The binder covered a patch on a GIY-YIG domain-containing protein from Verrucomicrobiota, where a helix lay beside the edge of a strand and the end of the chain passed close by. The patch mixed hydrophobic side chains with exposed backbone and charged groups. The binder was a nanobody of 125 residues, numbered here sequentially along its chain.

Target sequence: MASVYILQGTTGRYYIGCTEDIEKRVTRHNSGMVHSTKRIGLPVSLIAYCNVEDMAKARTLEAKLKSWKNSKKALQCIRSFNP

Starting nanobody: QVQLQESGGGLVQAGGSLRLSCAASGHTSNILAMGWFRQAPGKEREFVGAIALIGGITSYADSVKDRFTISRDNAKNTVYLEMNNLKPEDTAVYYCAAAETSRVTDAAMREADYWGQGTQVTVSS

In silico complex, binder last:
Amino acid sequence: MASVYILQGTTGRYYIGCTEDIEKRVTRHNSGMVHSTKRIGLPVSLIAYCNVEDMAKARTLEAKLKSWKNSKKALQCIRSFNP
Amino acid sequence: QVQLQESGGGLVQAGGSLRLSCAASGHTSNILAMGWFRQAPGKEREFVGAIALIGGITSYADSVKDRFTISRDNAKNTVYLEMNNLKPEDTAVYYCAAAETSRVTDAAMREADYWGQGTQVTVSS
């Protein structure tokens, strides 16, 4: 079980990532120990996530979402996995 | 849509305890925070506390933070408010709120997308 997720920081900017443990990953992002989320402003808010079969699929979906360079489209896509 | 159903309210003596539950049903997969507000007659709705459903971060109003505990059971789409050492000033209708963001501040939860009908808690002296 893996997850693809989107965070929003205090700057209003978004961050897309993937993980095997969404609970630990969200906690780590808010601790300030992840360089990529410092730039979007702490604390960050999880605004969507979806579960996928494994990390290989999660990395593939993450890359696809990032390739769109469109956070609203990425958010809509992630939310469509959650009926 | 999401429906929220509170339970566990009632009459209790001062110093006593109650546990409220809020079960979410419907299209719940985008709900990322849940929490509680309360409203006494003639007063404005007051933030009690909230929990992020992922990560488990909690926030409480100062008036309750040593006495109330919010917990979650994500498998049941349910959050709980455990109220200890209850006082007459805790008498109110308690409302559950659910939001599509994980921010658990008073301001963020006040803008929650979904609200329950409320459950009465009455604390007698």

Every structure and binding outcome below came from prediction, and nothing was measured.

In the starting model, the nanobody's CDR2 faced the target helix carrying Ile22, Glu23 and Val26, and its framework Arg72 formed a salt bridge with that glutamate. CDR3 met the target strand around Leu46, while CDR1 spanned the strand and the target's C-terminal region. Each trial made one or two swaps in the parent sequence, meaning the best design up to that point, and was compared with it.

## Trial 1: Glu100 to Phe, Ser102 to His

Both swaps were in CDR3. Glu100 only grazed the target's Ile47 and Arg79, while Ser102 rested on target Leu46 and hydrogen-bonded to its backbone. In this variant, predicted recognition of the target was poorer. No reliable pose emerged, and the pair was dropped. A histidine ring may have been too bulky so near the strand, though the phenylalanine could also have contributed.

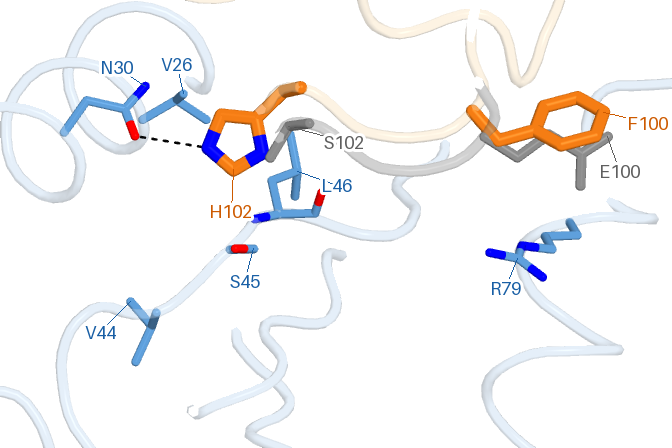
Ser102 to His and Glu100 to Phe near target Ser45, Leu46 and Arg79, with old side chains in gray, new ones in orange and target residues in blue. These views use one predicted model apiece and draw its polar contacts as dashes; the discussion ignores those that don't recur across predictions.

## Trial 2: Ile54 to Arg, Glu100 to Ile

Ile54, in CDR2, nestled among the target's Ile22, Glu23, Val26, Leu46 and Tyr49, and Glu100 lay at the fringe of the interface. The mutant's predicted binding diminished. Its placement became uncertain, and the parent sequence stayed. Although target Glu23 offered an opposite charge, arginine probably suited this largely hydrophobic patch poorly.

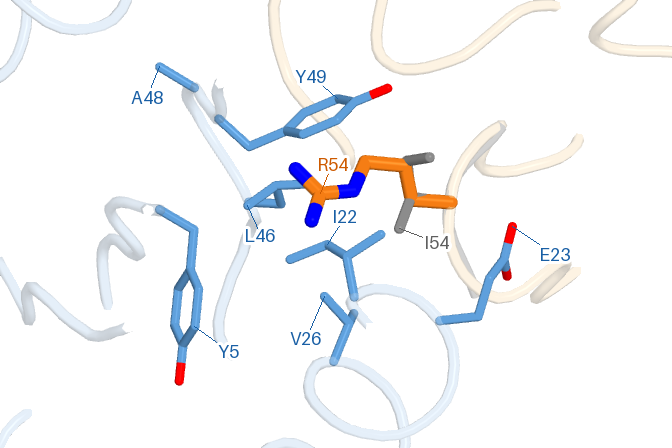
Ile54 to Arg, overlaid on the parent's pose, with target Ile22, Glu23, Val26, Leu46 and Tyr49.

## Trial 3: Ser29 to Arg, Gly55 to Asn

Ser29, in CDR1, touched target Asn82 and hydrogen-bonded to the backbone of Asn82 and Pro83. Gly55, in CDR2, used its own backbone to bond with target Glu23. Following these swaps, the nanobody was predicted to bind more weakly. It had no dependable pose, and neither swap was kept. Each enlarged a small residue lying close to the target, so either might have crowded a hydrogen bond.

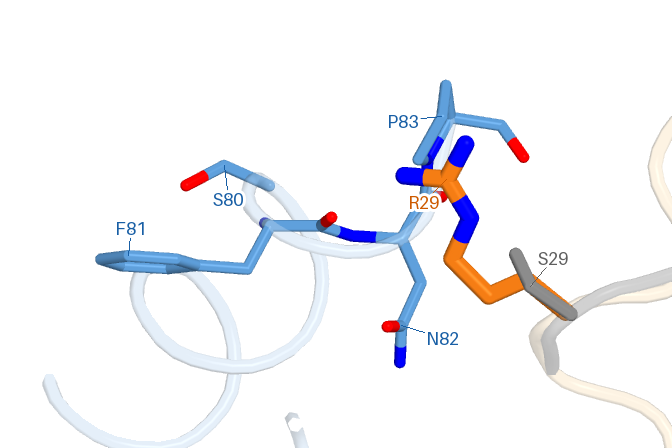
Ser29 to Arg, overlaid on the parent's pose, beside target Phe81, Asn82 and Pro83.

## Trial 4: Ser29 to Tyr, Leu32 to Trp

In CDR1, Ser29 met the target's last two residues, and Leu32 lay across the target strand at Leu46, Ile47 and Tyr49. The variant behaved as a compromised binder in the model. It could not be placed with confidence and was set aside. Aromatic rings can cover hydrophobic surfaces well, but these may have needed more room than the loop had.

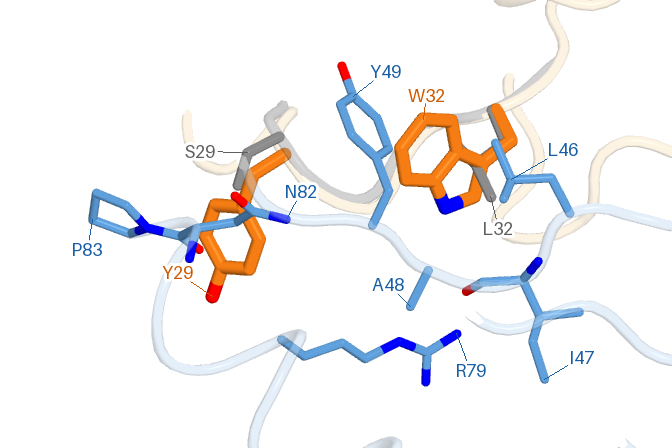
Leu32 to Trp and Ser29 to Tyr, overlaid on the parent's pose, with target Leu46, Ile47, Tyr49, Asn82 and Pro83.

## Trial 5: Asn30 to Leu, Leu32 to Phe

The nanobody's Asn30 leaned against target Arg79, a little along CDR1 from the strand contact made by Leu32. The swaps appeared to compromise predicted binding. With no trustworthy pose, the parent sequence was retained. Phenylalanine kept position 32 hydrophobic, hinting that shape mattered there, but losing the polar group at position 30 was another possible cause.

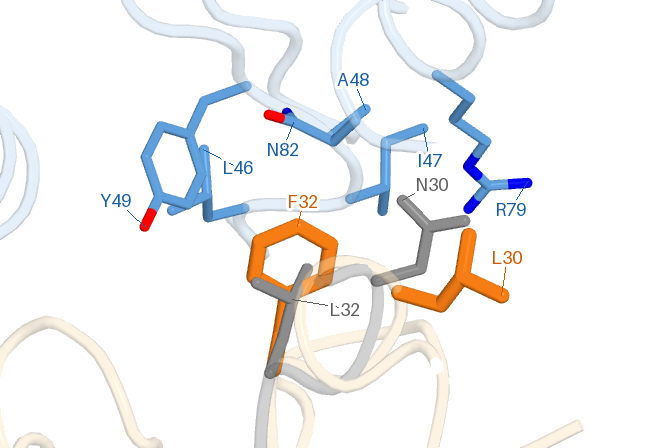
Leu32 to Phe and Asn30 to Leu, with target Leu46, Ile47, Tyr49 and Arg79.

## Trial 6: Asn30 to Asp, Arg103 to His

The nanobody's Asn30 contacted target Arg79, whereas Arg103, in CDR3, just brushed target Ser45. With these swaps in place, predicted binding fell. The model gave no firm arrangement, and both were discarded. An aspartate beside an arginine might have been expected to form a salt bridge, and the original contacts did not explain the decline.

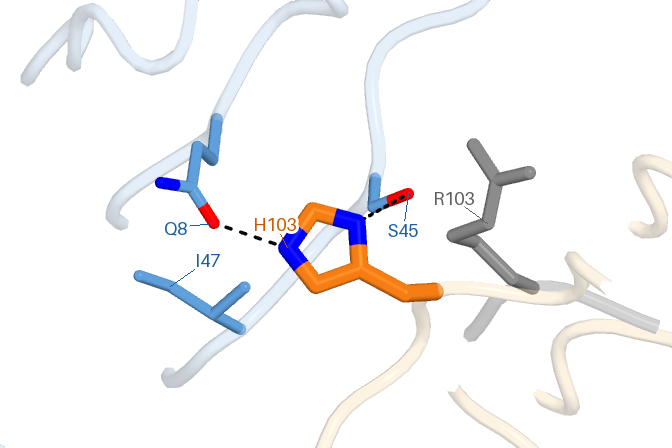
Arg103 to His, near target Gln8, Ser45 and Ile47.

## Trial 7: Glu100 to His, Thr101 to Asn

These CDR3 neighbors made only glancing contact, Glu100 with target Ile47 and Arg79, and Thr101 with target Leu46 and Ile47. In this variant, predicted recognition of the target was better, and it became the parent sequence.

His100 settled against target Arg79 and hydrogen-bonded to it through its own backbone. Asn101 bonded to target Ser45 and lay against Ile47. The gain probably came from bringing a loose stretch of loop into closer contact, though the credit could not be divided between the swaps.

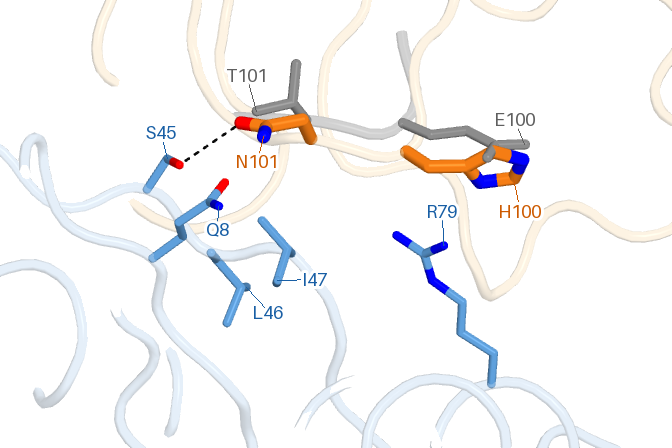
Thr101 to Asn and Glu100 to His, with target Ser45, Leu46, Ile47 and Arg79.

## Trial 8: Leu32 to Val

The nanobody's Leu32 still covered target Leu46, Ile47 and Tyr49. The mutant's predicted binding diminished sharply. No convincing pose remained, so leucine stayed. As a lone swap, this one tied the loss to position 32. Valine is also hydrophobic, but it is shorter and branches next to the backbone, so it probably could not reproduce leucine's fit against the strand.

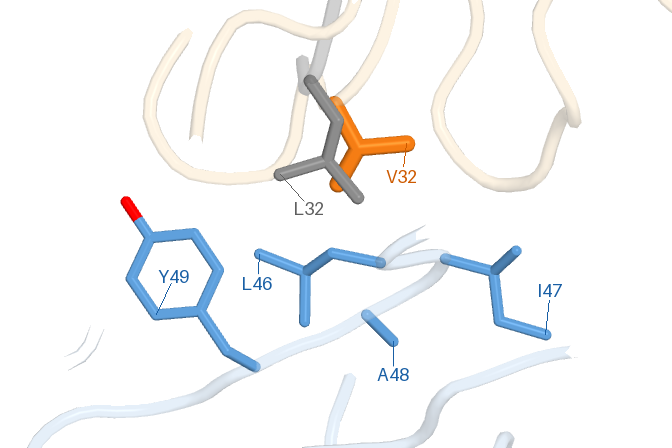
Leu32 to Val, facing target Leu46, Ile47, Ala48 and Tyr49.

## Trial 9: Ser29 to Leu, Ser102 to Ile

In the current parent sequence, Ser29 touched target Asn82. Ser102 lay against target Leu46 and bonded to its backbone through both side chain and main chain. Following these swaps, the nanobody was expected to bind far more weakly. The pose became unreliable, and the pair was rejected. A branched side chain at position 102 could have held the two backbones apart, although Leu29 may have shared the responsibility.

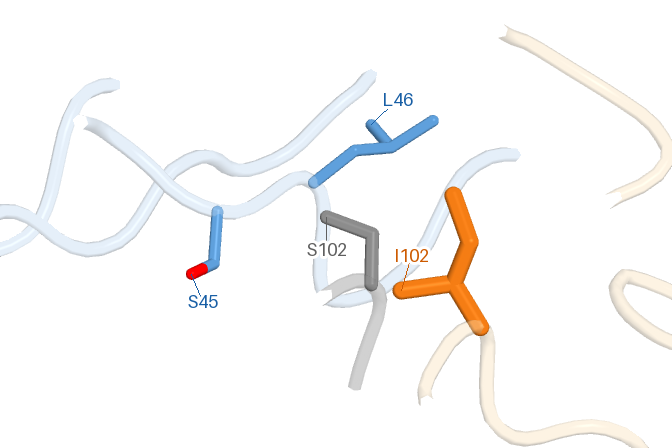
Ser102 to Ile, beside target Ser45 and Leu46.

## Trial 10: Gly55 to Asn, His100 to Glu

The backbone of Gly55 bonded to target Glu23, and His100, now swapped back to its starting identity, had engaged target Arg79. The variant behaved as a severely compromised binder in the model. It lacked a credible pose and went no further. Glutamate had been compatible with a pose in the starting design, which cast suspicion on Asn55, though giving up the histidine may have added to the loss.

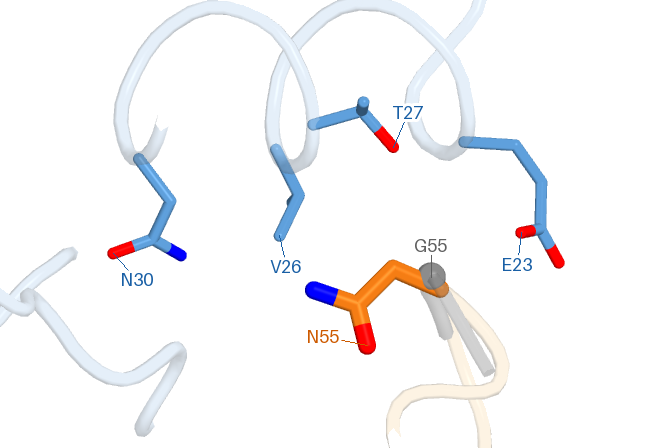
Gly55 to Asn, overlaid on the parent's pose, with target Glu23, Val26 and Thr27.

## Trial 11: Leu32 to Val, Asn101 to Trp

Both nanobody residues touched the target strand, Leu32 at Leu46, Ile47 and Tyr49, and Asn101 at Ser45 and Ile47. The swaps appeared to compromise predicted binding heavily. The nanobody's position was again uncertain, and neither was adopted. Valine alone had already caused a large loss, so little could be learned about tryptophan, except that it did not compensate.

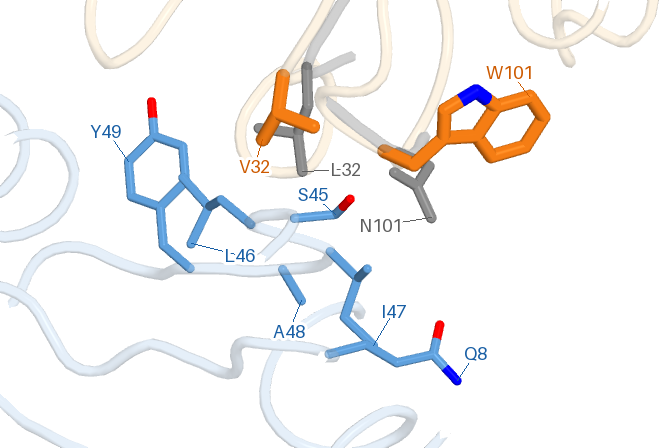
Leu32 to Val and Asn101 to Trp, along the target strand from Ser45 to Tyr49.

## Trial 12: Asn30 to Asp, Leu53 to Phe

The nanobody's Asn30 now lay against target Arg79 and hydrogen-bonded to that residue's backbone and to Asn82. Leu53, in CDR2, scarcely reached target Glu23. With these swaps in place, predicted binding fell steeply. No pose was well supported, and the parent sequence stood. Aspartate cannot donate a hydrogen bond to a backbone carbonyl as asparagine can, which may have mattered, but it was never tested alone.

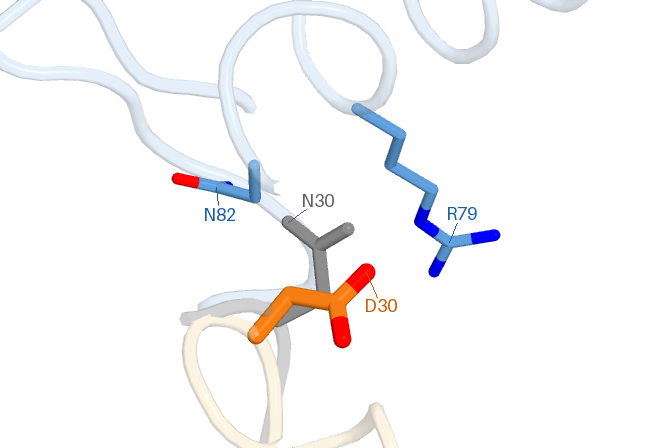
Asn30 to Asp on the nanobody, next to target Arg79 and Asn82.

## Trial 13: Ile54 to Val, His100 to Ala

The nanobody's Ile54 sat against target Ile22, Glu23, Leu46 and Tyr49, and His100 against target Arg79. In this variant, predicted recognition was poorer, and it was not carried forward.

Val54 kept the isoleucine's partners and also reached target Val26. Ala100, however, only skimmed target Ile47 and Arg79, without the backbone hydrogen bond, and neighboring Asn101 lost its hold on Ile47. That pattern suggested a loosened CDR3 as the likelier cause.

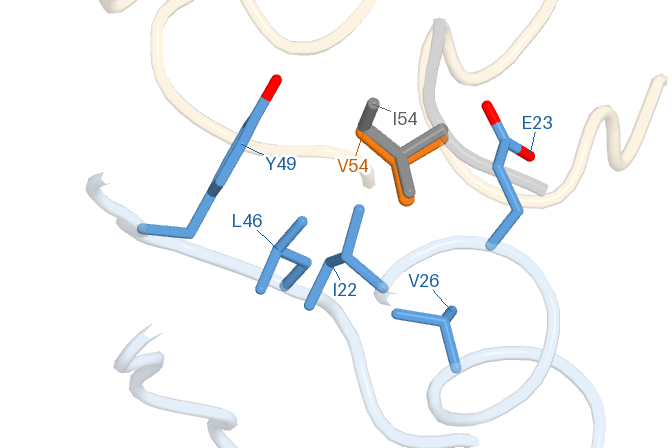
Ile54 to Val, among target Ile22, Glu23, Val26, Leu46 and Tyr49.

## Trial 14: Ser29 to Gln, Ile54 to Trp

Ser29 touched target Asn82, while Ile54 occupied the patch between the target's helix and strand. The mutant's predicted binding diminished, leaving the parent sequence unchanged.

Trp54 met the same target residues as isoleucine had. Gln29 lay against target Tyr49 and hydrogen-bonded with it, while the nanobody's Asn30 lost its bond to target Asn82. CDR1 may have traded a useful contact for less useful ones, but the contacts gave no clear explanation.

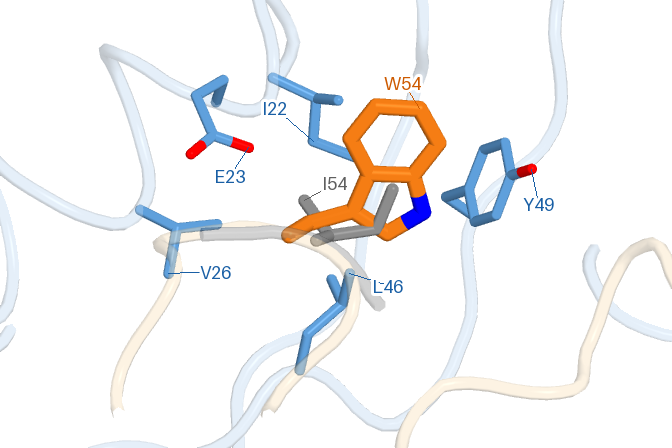
Ile54 to Trp, with target Ile22, Glu23, Leu46 and Tyr49.

## Trial 15: Ile54 to Trp, Ser102 to Leu

The nanobody's Ile54 contacted target Ile22, Glu23, Leu46 and Tyr49, and Ser102 bonded to the backbone of Leu46. Following these swaps, the nanobody was predicted to bind much more weakly. It could not be positioned reliably, and both were dropped. Since Trp54 had allowed a pose in the previous trial, bulk at position 102 was the stronger suspect.

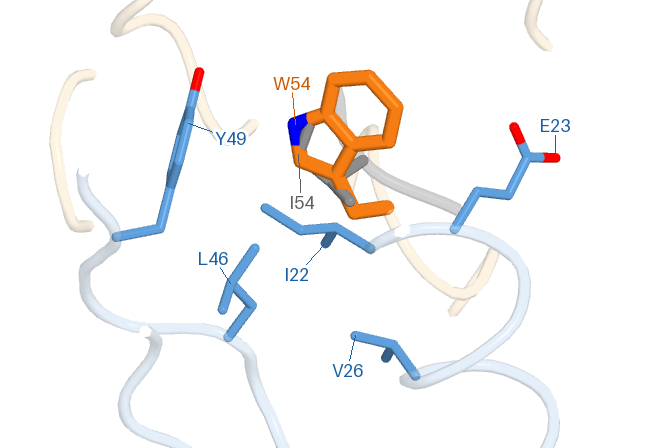
Ile54 to Trp, facing target Ile22, Val26, Leu46 and Tyr49.

## Trial 16: Ser102 to Gly

This swap removed the side chain with which Ser102 touched target Leu46 and bonded to its backbone. The variant behaved as an improved binder in the model and became the parent sequence.

Gly102 kept the main-chain hydrogen bond with target Leu46, and the nanobody's Arg103 came to rest on target Ile47. Elsewhere, Ser29 left target Asn82, Asn30 no longer leaned on target Arg79, and Asn101 lost its bond to target Ser45. The serine hydroxyl was evidently dispensable. Glycine probably let the loop sit more comfortably along the strand, which would also fit the losses in variants with larger residues here.

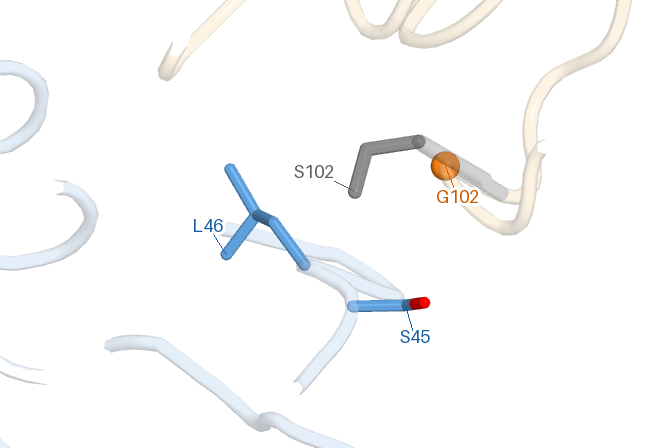
Ser102 to Gly, beside target Ser45 and Leu46.

## Trial 17: Leu32 to Ile, Ile54 to Leu

Each residue was swapped for its isomer. Leu32 covered target Leu46, Ile47 and Tyr49, and Ile54 touched target Ile22, Glu23, Val26, Leu46 and Tyr49. The swaps appeared to compromise predicted binding badly and were not kept.

Ile32 retained its partners, but Leu54 lost target Glu23 and Val26, and the nanobody's Arg103 slipped off target Ile47. Moving a branch point seemed enough to spoil the fit, though which position mattered more remained open.

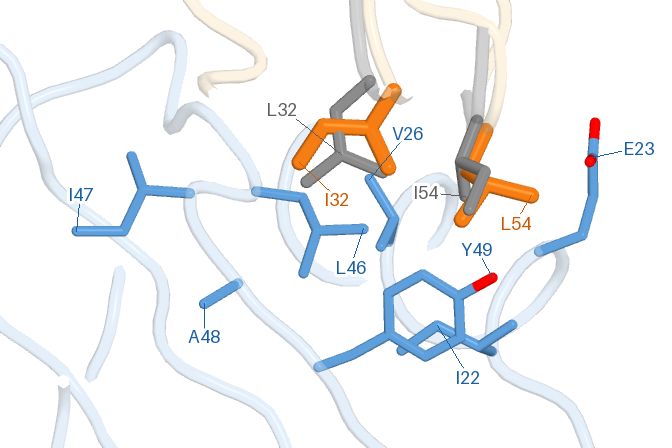
Ile54 to Leu and Leu32 to Ile, with target Ile22, Glu23, Val26, Leu46, Ile47 and Tyr49.

## Trial 18: Asn30 to Arg, Arg103 to Asn

The nanobody's Asn30 now touched target Asn82, and Arg103 lay on target Ser45 and Ile47. With these swaps in place, predicted binding rose, and both were kept.

Arg30 reached target Arg79 as well as Asn82. Asn103 only brushed target Ser45, while Ile57 in CDR2 gained a contact with target Pro43. Two arginines offer no charge attraction, so any benefit at position 30 probably came from a long, polar side chain spanning the surface. Neither swap could be credited alone.

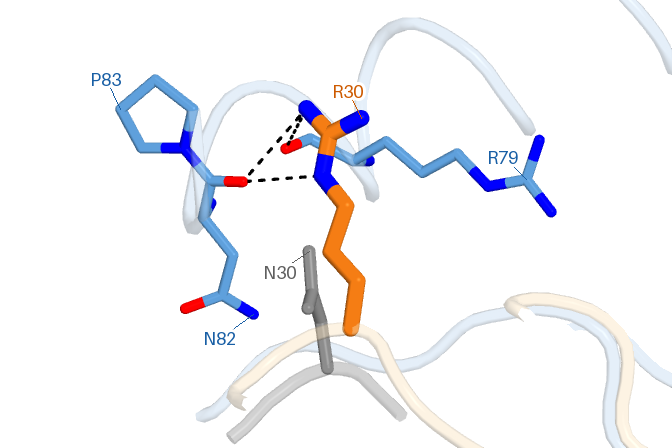
Asn30 to Arg on the nanobody, with target Arg79, Asn82 and Pro83.

## What the predictions favored

The trial 18 design was the best overall, with a confidently modelled interface and far better predicted binding than the start. It carried Asn30 to Arg, Glu100 to His, Thr101 to Asn, Ser102 to Gly and Arg103 to Asn.

Final nanobody: QVQLQESGGGLVQAGGSLRLSCAASGHTSRILAMGWFRQAPGKEREFVGAIALIGGITSYADSVKDRFTISRDNAKNTVYLEMNNLKPEDTAVYYCAAAHNGNVTDAAMREADYWGQGTQVTVSS

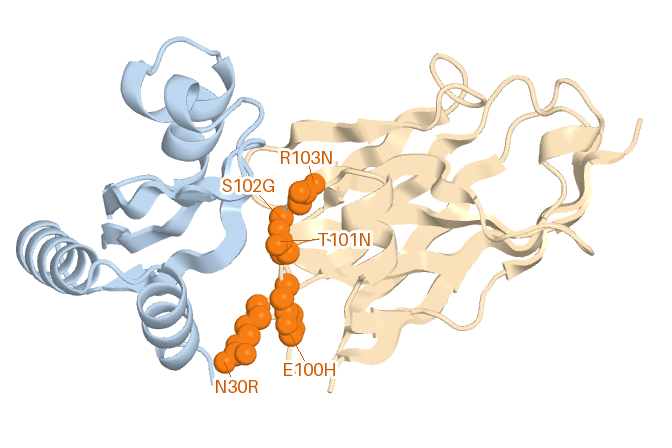
The whole final complex, with the target in pale blue, the nanobody in pale orange and side chains that differ from the start as orange spheres.

The predictions favored medium-sized aliphatic side chains of a particular shape at the center: Leu32 over the target's Leu46, Ile47 and Tyr49, and Ile54 against its Ile22, Val26 and Leu46. Along the target strand, they favored glycine at position 102, bonding backbone to backbone with Leu46, and Asn101 against Ile47. His100 arrived with Asn101, although it was not among the main contacts of the final model.

Around the edge, the favored design held target Glu23 with the Gly55 backbone and the Arg72 salt bridge. Its Arg30 spanned target Arg79 and Asn82, His27 bonded to the backbone of target Pro83, and Ile57 rested on target Pro43.

The clearest thing to avoid was shortening the nanobody's Leu32 to valine. On the weaker evidence of paired swaps, the predictions also disfavored bulk at positions 29, 55 and 102, aspartate at 30, aromatic rings at 32, arginine at 54, and exchanging the isomers at 32 and 54. Overall, they favored a closely fitted hydrophobic center, with room beside it for the nanobody's backbone to meet the target's strand.